Side-chain changes in a nanobody designed against 5-hydroxyisourate hydrolase

Target, 5-hydroxyisourate hydrolase: MKKTASLLMLTTLAFAPAAFSAPAGTLSVHILDQQTGMPPSDVTVTLEKQQQDKWTPIASGKTDHDGRIKSLYPEDQDMQPGVYKVAFKTADYFHGKKLDSFFPEIPVLFTVTRTNEKLHIPLLLSQYGYSTYKGS

Starting nanobody, numbered sequentially along its chain: QVQLQESGGGLVQAGGSLRLSCAASGSISTFLGSDWDRQAPGKQRELVATIFSTGNIFYADSVKGRFTISRDNAKNTVYLQMNSLKPEDTAVYYCNAVLDSEEEGMKKYWGQGTQVTVSS

Structure prediction before any mutation:
């Protein structure tokens, strides 16, 4: 009678890290001061979505040392189609430089037509005016 | 590389006129805005005029009614028409532009400056 050796087969279950494809960076902004050519840091930018003729707060952030917010929309949420508003809170930037600002803030309304559409909103800023456009 | 080149400076008598040009060259996707600045000897640089891509224009109070900023989109050139020149307009004039390029995105570029001298 042959002794049956039980071979303990150690199956290592390789847990693949959860394939969490967060929609990182679906909305980014960039501010440049036209007069200095330098990016304003620590500028507050808010994001709201229009829902039933009201503005619903979605996010708020501050620009980094390059004048950017790389991911203003929450990375753990899908960005749904609709009308959105970013508001660049630029007055404090000028007041900190002891300059007047014509604009208390700069609102930019834009339309999102696809879920998780990648969007970039540049702002060229001065005391006297601004330019914005759909960025790349 | 994007480059800006000023031209049109020189010597002119008080009451005269000059037209400065600022030509942009290189790979330019989008024009966003431009300034003319000036710096007189021993003084800080000051803003003279601004034009945005929207066509909005602003002037320093010291030049309002005498200077006109404009842009030719086809030539990627910004102009400063300076009329009724005064000795106090004597300075080096610098153009600058904010351009969006494929290589660098939104960035400000400066010219080397052109001398304007207004004699009495």
């Amino acid at each position: 009678m042959k002794k049956t050796a039980s071979l303990l087969m150690l199956t290592t279950l390789a847990f693949a890290p959860a394939a969490f494809s967060a929609p990182a960076g679906t909305l980014s902004v960039h501010i440049l001061d036209q007069q200095t050519g330098m990016p304003p840091s620590d500028v507050t930018v808010t994001l709201e979505k229009q829902q039933q003729d009201k503005w619903t707060p979605i996010a708020s952030g501050k620009t980094d040392h390059d004048g950017r917010i790389k991911s203003l929309y929450p990375e753990d949420q899908d960005m749904q189609p609709g009308v959105y508003k970013v508001a660049f809170k630029t007055a404090d930037y000028f007041h900190g430089k002891k300059l007047d600002s014509f604009f208390p803030e700069i609102p930019v309304l834009f339309t999102v037509t696809r879920t998780n559409e990648k969007l970039h909103i540049p702002l060229l800023l001065s005391q006297y005016g601004y330019s914005t456009y759909k960025g790349s | 590389q994007v480059q800006l080149q000023e031209s049109g400076g020189g010597l002119v008598q008080a009451g005269g006129s000059l037209r400065l040009s600022c030509a942009a060259s290189g790979s330019i996707s989008t024009f966003l805005g431009s300034d003319w600045d000036r710096q007189a000897p021993g003084k800080q640089r000051e803003l003279v005029a601004t034009i945005f891509s929207t066509g909005n224009i602003f002037y320093a109070d010291s030049v309002k009614g005498r200077f006109t900023i404009s842009r030719d989109n086809a030539k990627n050139t910004v102009y400063l028409q300076m009329n009724s020149l005064k000795p106090e307009d004597t300075a080096v004039y610098y153009c600058n532009a904010v351009l969006d390029s494929e290589e660098e995105g939104m960035k400000k570029y400066w010219g080397q400056g052109t001398q304007v001298t207004v004699s009495s």

All structures and effects were computational predictions, and none was measured in an experiment.

Step 1. G33H with D100H scored far below the starting design, which remained the template. Binder Gly33 in CDR1 had grazed target Gln34 and Leu124, while Asp100 in CDR3 had hydrogen-bonded to and packed against target Tyr133. The variant could not be placed reliably, perhaps because histidine crowded the glycine's position or replaced the carboxylate poorly.

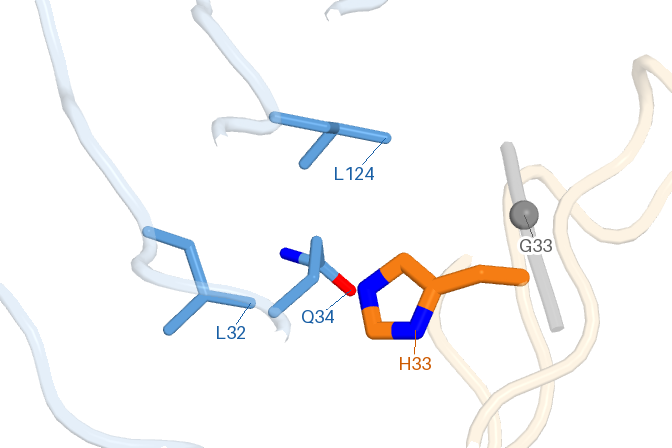
G33H near target Leu32, Gln34 and Leu124, with the old side chain gray, the new one orange and target residues blue. Throughout, dashed lines are the polar contacts of just the one model drawn; the description keeps to bonds found in a majority of the models.

Step 2. S34R, F52Y, D100S and K108S together also scored far below the template. Binder Phe52 in CDR2 had rested on target Gly129 and Tyr130, and Lys108 in CDR3 had hydrogen-bonded to the backbone of target Gln34 and Gln35. No dependable binding mode emerged. Short serines probably could not reach the partners of Lys108 and Asp100.

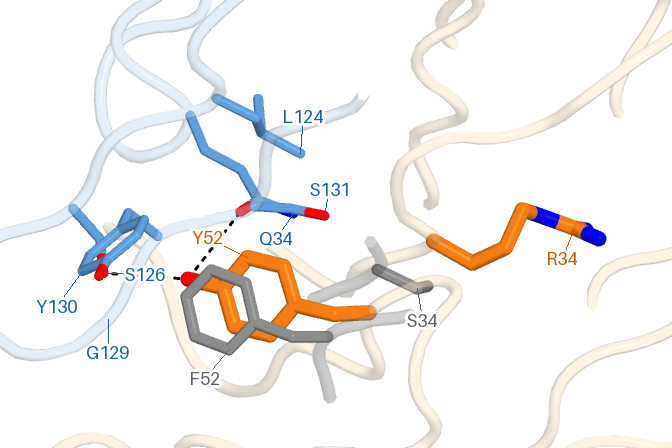
F52Y and S34R with target Gln34, Gly129 and Tyr130.

Step 3. The combination F52Y, F58M, V98L and M106Q fell far below the template, with an uncertain pose. In CDR3, Met106 had lain across target His30, Ile31, Leu32, Pro122, Leu123 and Leu124, and Val98 had touched Leu32 and Leu124 of that patch. Glutamine plausibly suited this largely nonpolar surface poorly, though the binder also gave up the Phe58 ring that had met target Tyr128.

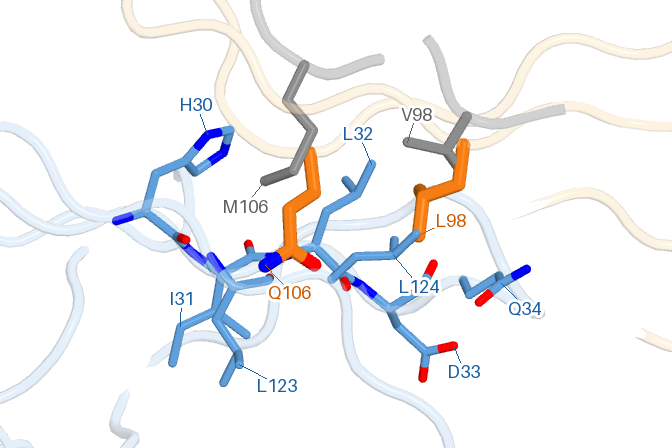
M106Q and V98L, overlaid on the earlier pose, with target His30, Leu32 and Leu124.

Step 4. T50S, I51E and N56R in CDR2, with S101T in CDR3, scored above the template and replaced it. Binder positions 50 and 51 only brushed target Gln34 before and after, and 56 and 101 had no lasting contact. Elsewhere, binder Ser34 gained a backbone hydrogen bond to target Gln34, and Phe52 added packing on target Ser126 and Tyr128. The benefit therefore seemed indirect and could not be assigned to one change.

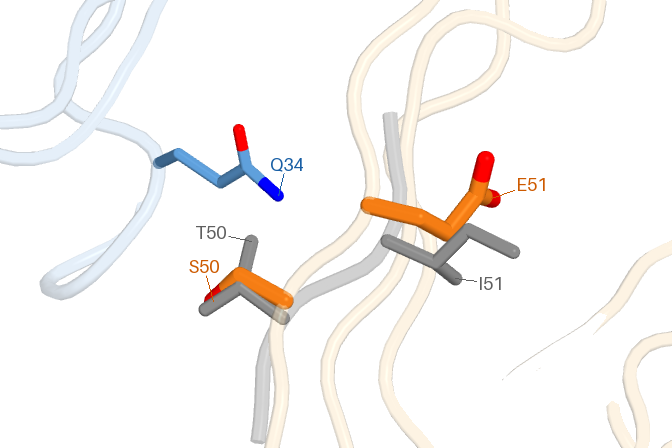
T50S and I51E beside target Gln34.

Step 5. F52L, S53R, V98T and L99Q gave a variant that scored far below the new template and lacked a credible pose. Binder Ser53 had hydrogen-bonded to target Ser131, whereas Leu99 had made no stable contact. Threonine at 98 kept valine's shape but introduced a hydroxyl, a possible mismatch with target Leu32 and Leu124.

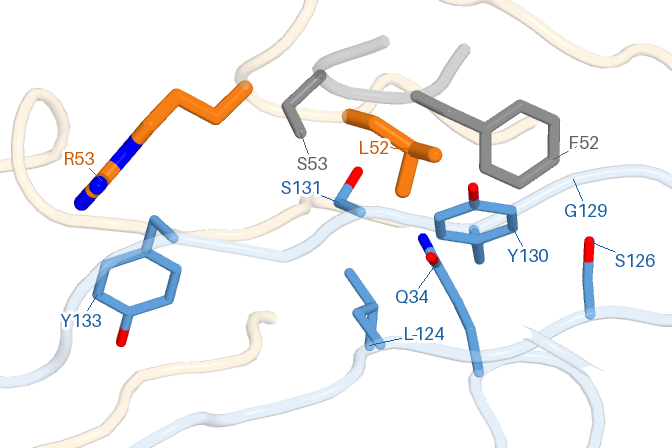
F52L and S53R with target Gln34, Tyr130, Ser131 and Tyr133.

Step 6. With S34L, F52R, D100Y and K108I, the design scored far below the template, and its placement was unresolved. A charged arginine replaced the ring that had covered target Gln34, Ser126 and Tyr128 to Tyr130. Isoleucine also lacked the amine with which binder Lys108 could bond to the target backbone. Either loss may have contributed.

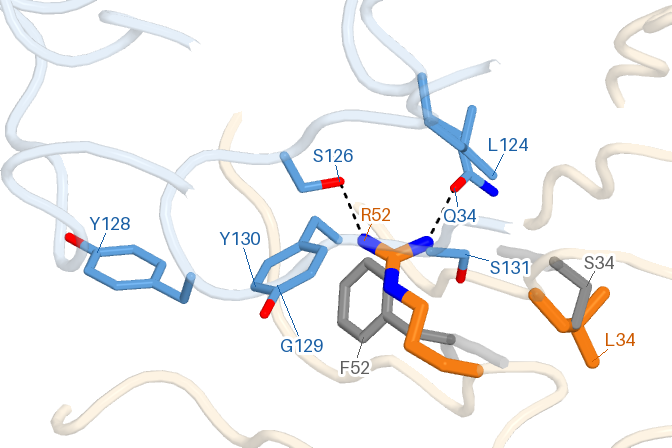
F52R and S34L with target Gln34, Ser126, Tyr128 and Tyr130.

Step 7. D35E, F52L, S53P and F58L scored below the template. The binder shifted: Glu35 lost the aspartate's hydrogen bond to target Gln34, Leu52 kept little contact, and Leu58 and framework Leu47 left target Tyr128. Pro53 packed on target Ser131 without the former hydrogen bonds. A new backbone bond from binder Glu104 to target Arg68 apparently did not compensate.

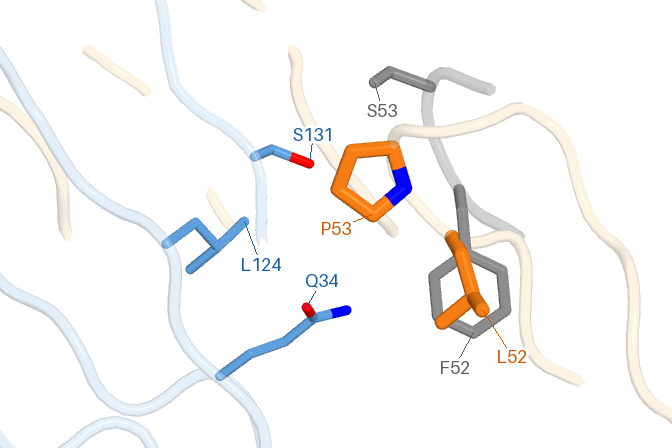
F52L and S53P with target Gln34, Leu124 and Ser131, the old binder overlaid on the new pose.

Step 8. The pair S53K and M106Y landed far below the template, with no trustworthy pose. Lysine removed the hydroxyl that binder Ser53 had offered target Ser131. Tyrosine put a rigid ring where flexible Met106 had fitted between the target's His30 and Leu124 strands, a plausible source of crowding.

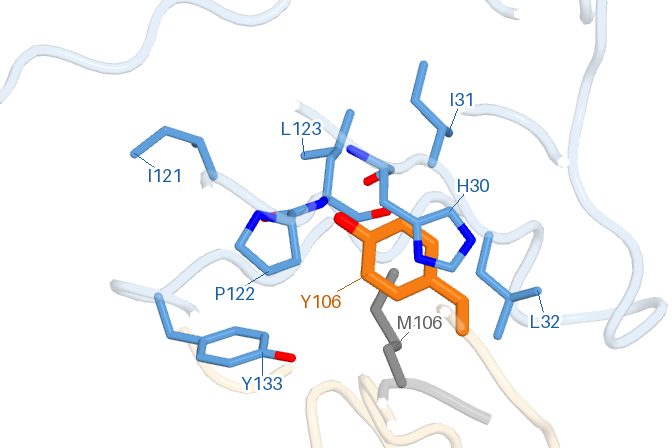
M106Y, overlaid on the earlier pose, with target His30, Leu32 and Pro122.

Step 9. G33W, S53N, R56H and M106I scored far below the template and left the orientation undetermined. Isoleucine kept binder position 106 nonpolar but was shorter and branched, so it may have covered the target's Leu32 and Leu124 patch less well. Tryptophan in place of binder Gly33 could equally have clashed.

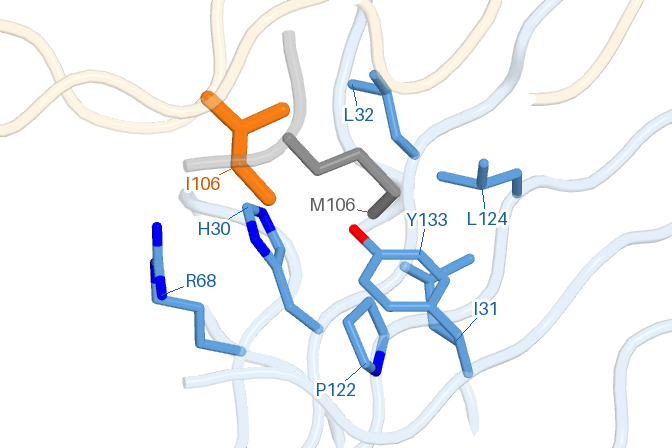
M106I with target His30, Leu32, Pro122 and Leu124.

Step 10. Changing CDR1 with T30S and D35F put the design far below the template, without a settled pose. Binder Thr30 had only skimmed target Tyr133, whereas Asp35 had hydrogen-bonded to target Gln34. Phenylalanine could not make that bond and was the likelier cause.

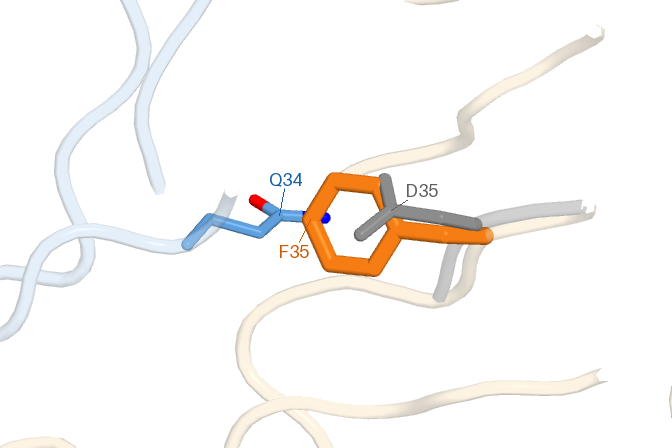
D35F, overlaid on the earlier pose, beside target Gln34.

Step 11. L32F, G33L, S50K and F52Y scored far below the template. Binder Leu32 had packed on target Tyr133 and formed a backbone hydrogen bond to target Ser131, while the other three positions lay near target Gln34. No reliable complex was predicted, possibly because all four residues grew in a confined space.

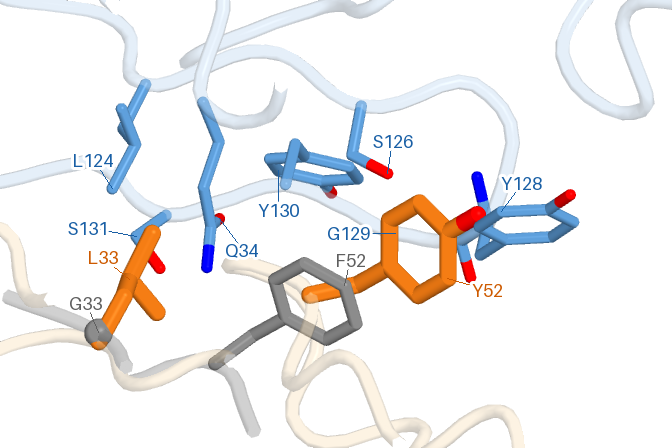
F52Y and G33L, overlaid on the earlier pose, with target Gln34, Leu124 and Tyr128.

Step 12. F52L with S53R scored above the template and was carried forward. Binder Leu52 packed only on target Tyr128, while Arg53 traded hydrogen bonding for packing on target Ser131 and Tyr133. Binder Leu32 and Ser34 lost their backbone bonds, but Val98 reached target Gln34 and Glu104 gained a backbone bond to target Arg68. Arginine's reach and these new contacts may have outweighed the losses. Step 5 had included the same pair, which implicated V98T, L99Q or both in that result.

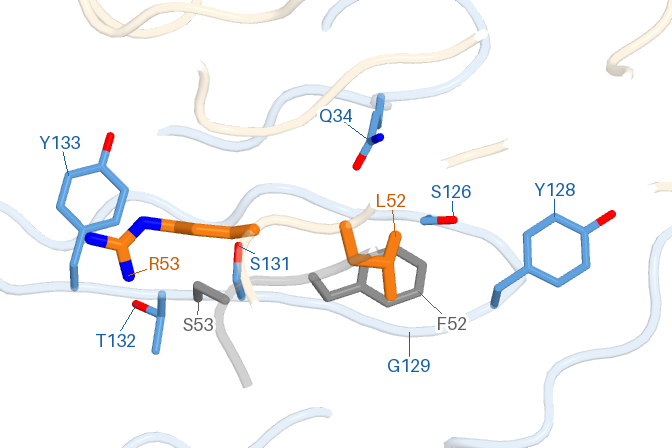
F52L and S53R with target Tyr128, Ser131 and Tyr133.

Step 13. V98Y and M106F scored far below this template, and the binder found no convincing position. Both original residues had packed on target Leu32 and Leu124. Two aromatic rings were probably too bulky to share that surface.

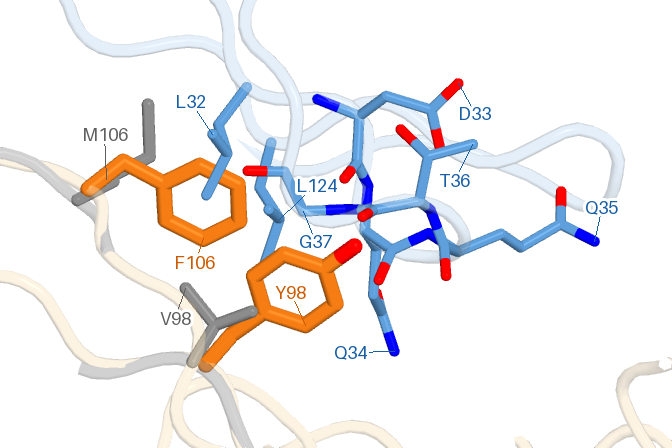
M106F and V98Y, overlaid on the earlier pose, with target Leu32, Gln34 and Leu124.

Step 14. F58W plus E104Y came in below the template. Binder Trp58 still packed on target Tyr128, and Tyr104 kept the backbone bond to target Arg68. Binder Asp35 added packing on target Gln34, but Glu51 lost its backbone bond to that residue, Leu47 left target Tyr128 and Arg53 left target Ser131. The larger side chains may have displaced these contacts.

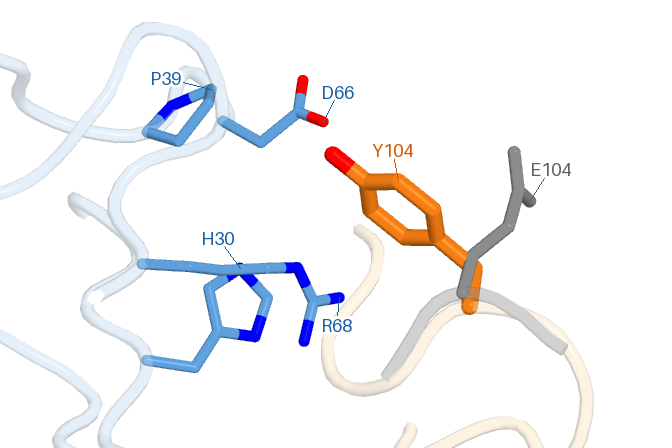
E104Y with target His30, Asp66 and Arg68.

Step 15. L52Q and F58R scored far below the template. Binder Gln52 exchanged target Tyr128 for packing on Tyr130 and a hydrogen bond to Gln34, while Arg58 stayed on Tyr128. Binder Thr54 gained contact with target Ser131, but Leu47, Arg53 and Val98 each lost one contact. The result suggested that nonpolar cover on target Tyr128 mattered more than an added hydrogen bond.

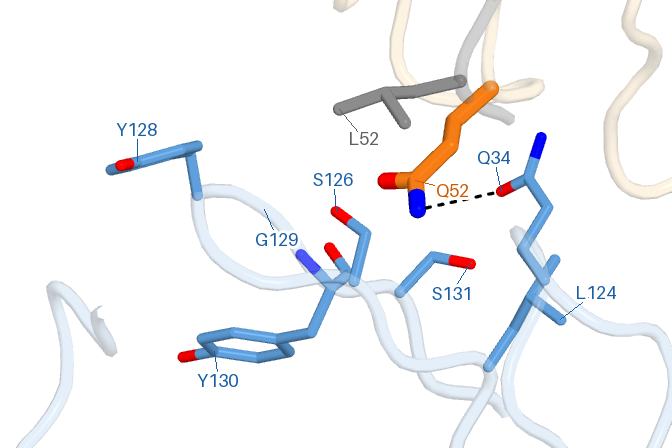
L52Q with target Gln34, Tyr128 and Tyr130.

Step 16. Pairing D100S with M106W left the design far below the template, its pose in doubt. Serine removed the binder carboxylate that had met target Tyr133, and tryptophan may have overfilled the space Met106 had occupied. Their effects could not be separated.

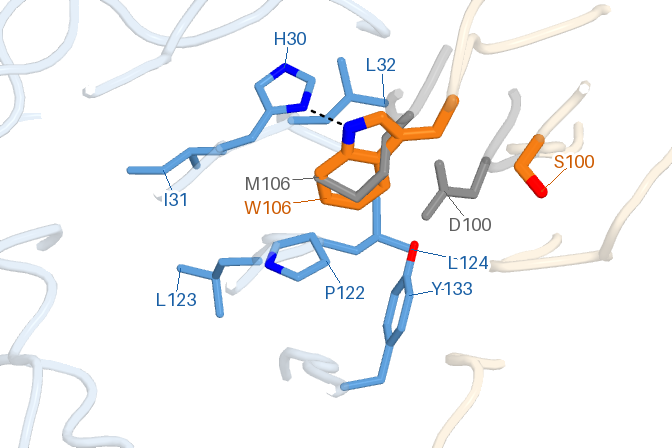
M106W and D100S with target His30, Leu32, Leu124 and Tyr133.

Step 17. S34T, R53K, F58V and D100P scored below the template. Binder Thr34, like the serine, hardly met target Gln34, and Val58 still touched target Tyr128. Lys53 kept target Ser131 but lost Tyr133, which Pro100 only grazed, without a hydrogen bond. The weaker hold on Tyr133 probably outweighed new contacts from binder Glu103 and Glu104 to target Arg68 and His120, respectively.

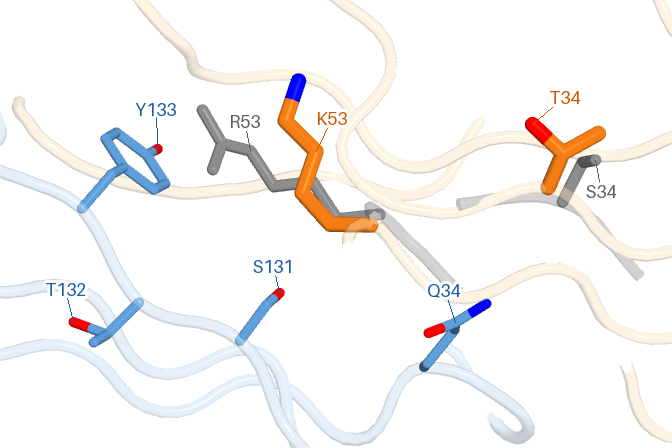
R53K and S34T with target Gln34, Ser131 and Tyr133.

Step 18. G33L, E51I, M106A and K108E scored far below the template and yielded no secure pose. Alanine removed most of the binder side chain covering the target's Leu32 and Leu124 patch. Glutamate reversed the charge at binder position 108 and could not donate hydrogen bonds to target backbone carbonyls. Both were plausible causes, as was the added bulk at binder position 33.

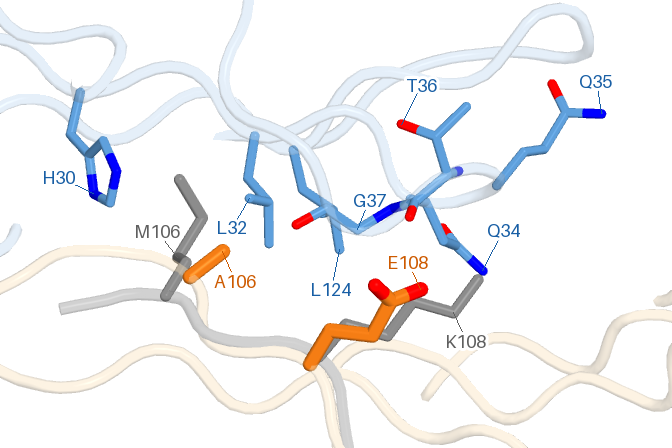
M106A and K108E, overlaid on the earlier pose, with target Leu32, Gln34, Gln35 and Leu124.

The best design was the template from step 12, carrying T50S, I51E, F52L, S53R, N56R and S101T. It scored far above the starting design, and its interface was predicted with moderate confidence.

Its sequence: QVQLQESGGGLVQAGGSLRLSCAASGSISTFLGSDWDRQAPGKQRELVASELRTGRIFYADSVKGRFTISRDNAKNTVYLQMNSLKPEDTAVYYCNAVLDTEEEGMKKYWGQGTQVTVSS

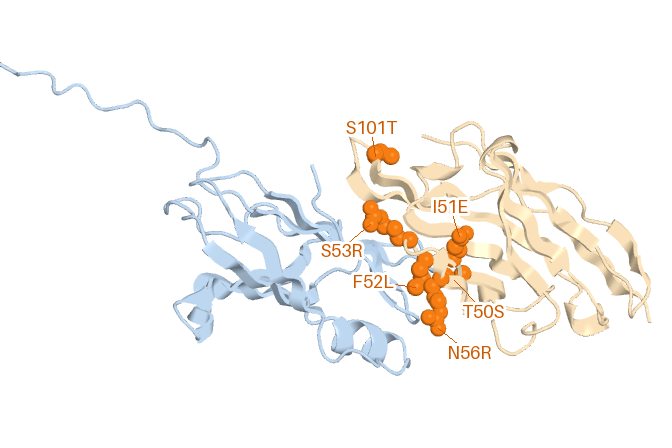
The whole final complex, with the target pale blue, the binder pale orange and side chains that differ from the start as orange spheres.

The predictions favored a flexible, nonpolar Met106 and a compact Val98 on the target strands bearing Leu32 and Leu124. Target Tyr128 was best covered by nonpolar binder residues: Leu47, Leu52 and Phe58. Target Tyr133 was met by packing from binder Leu32 and the long Arg53, and by a hydrogen bond from Asp100. The target's Gln34 loop took hydrogen bonds from binder Asp35 and Lys108, while binder positions 51 and 104 made backbone bonds to target Gln34 and Arg68.

The predictions disfavored variants that enlarged binder Gly33, replaced Met106 or Val98, made positions 52 and 58 polar, or gave up Asp35, Asp100 or Lys108. Because every step combined changes, these preferences were inferred from groups and were not established for single residues.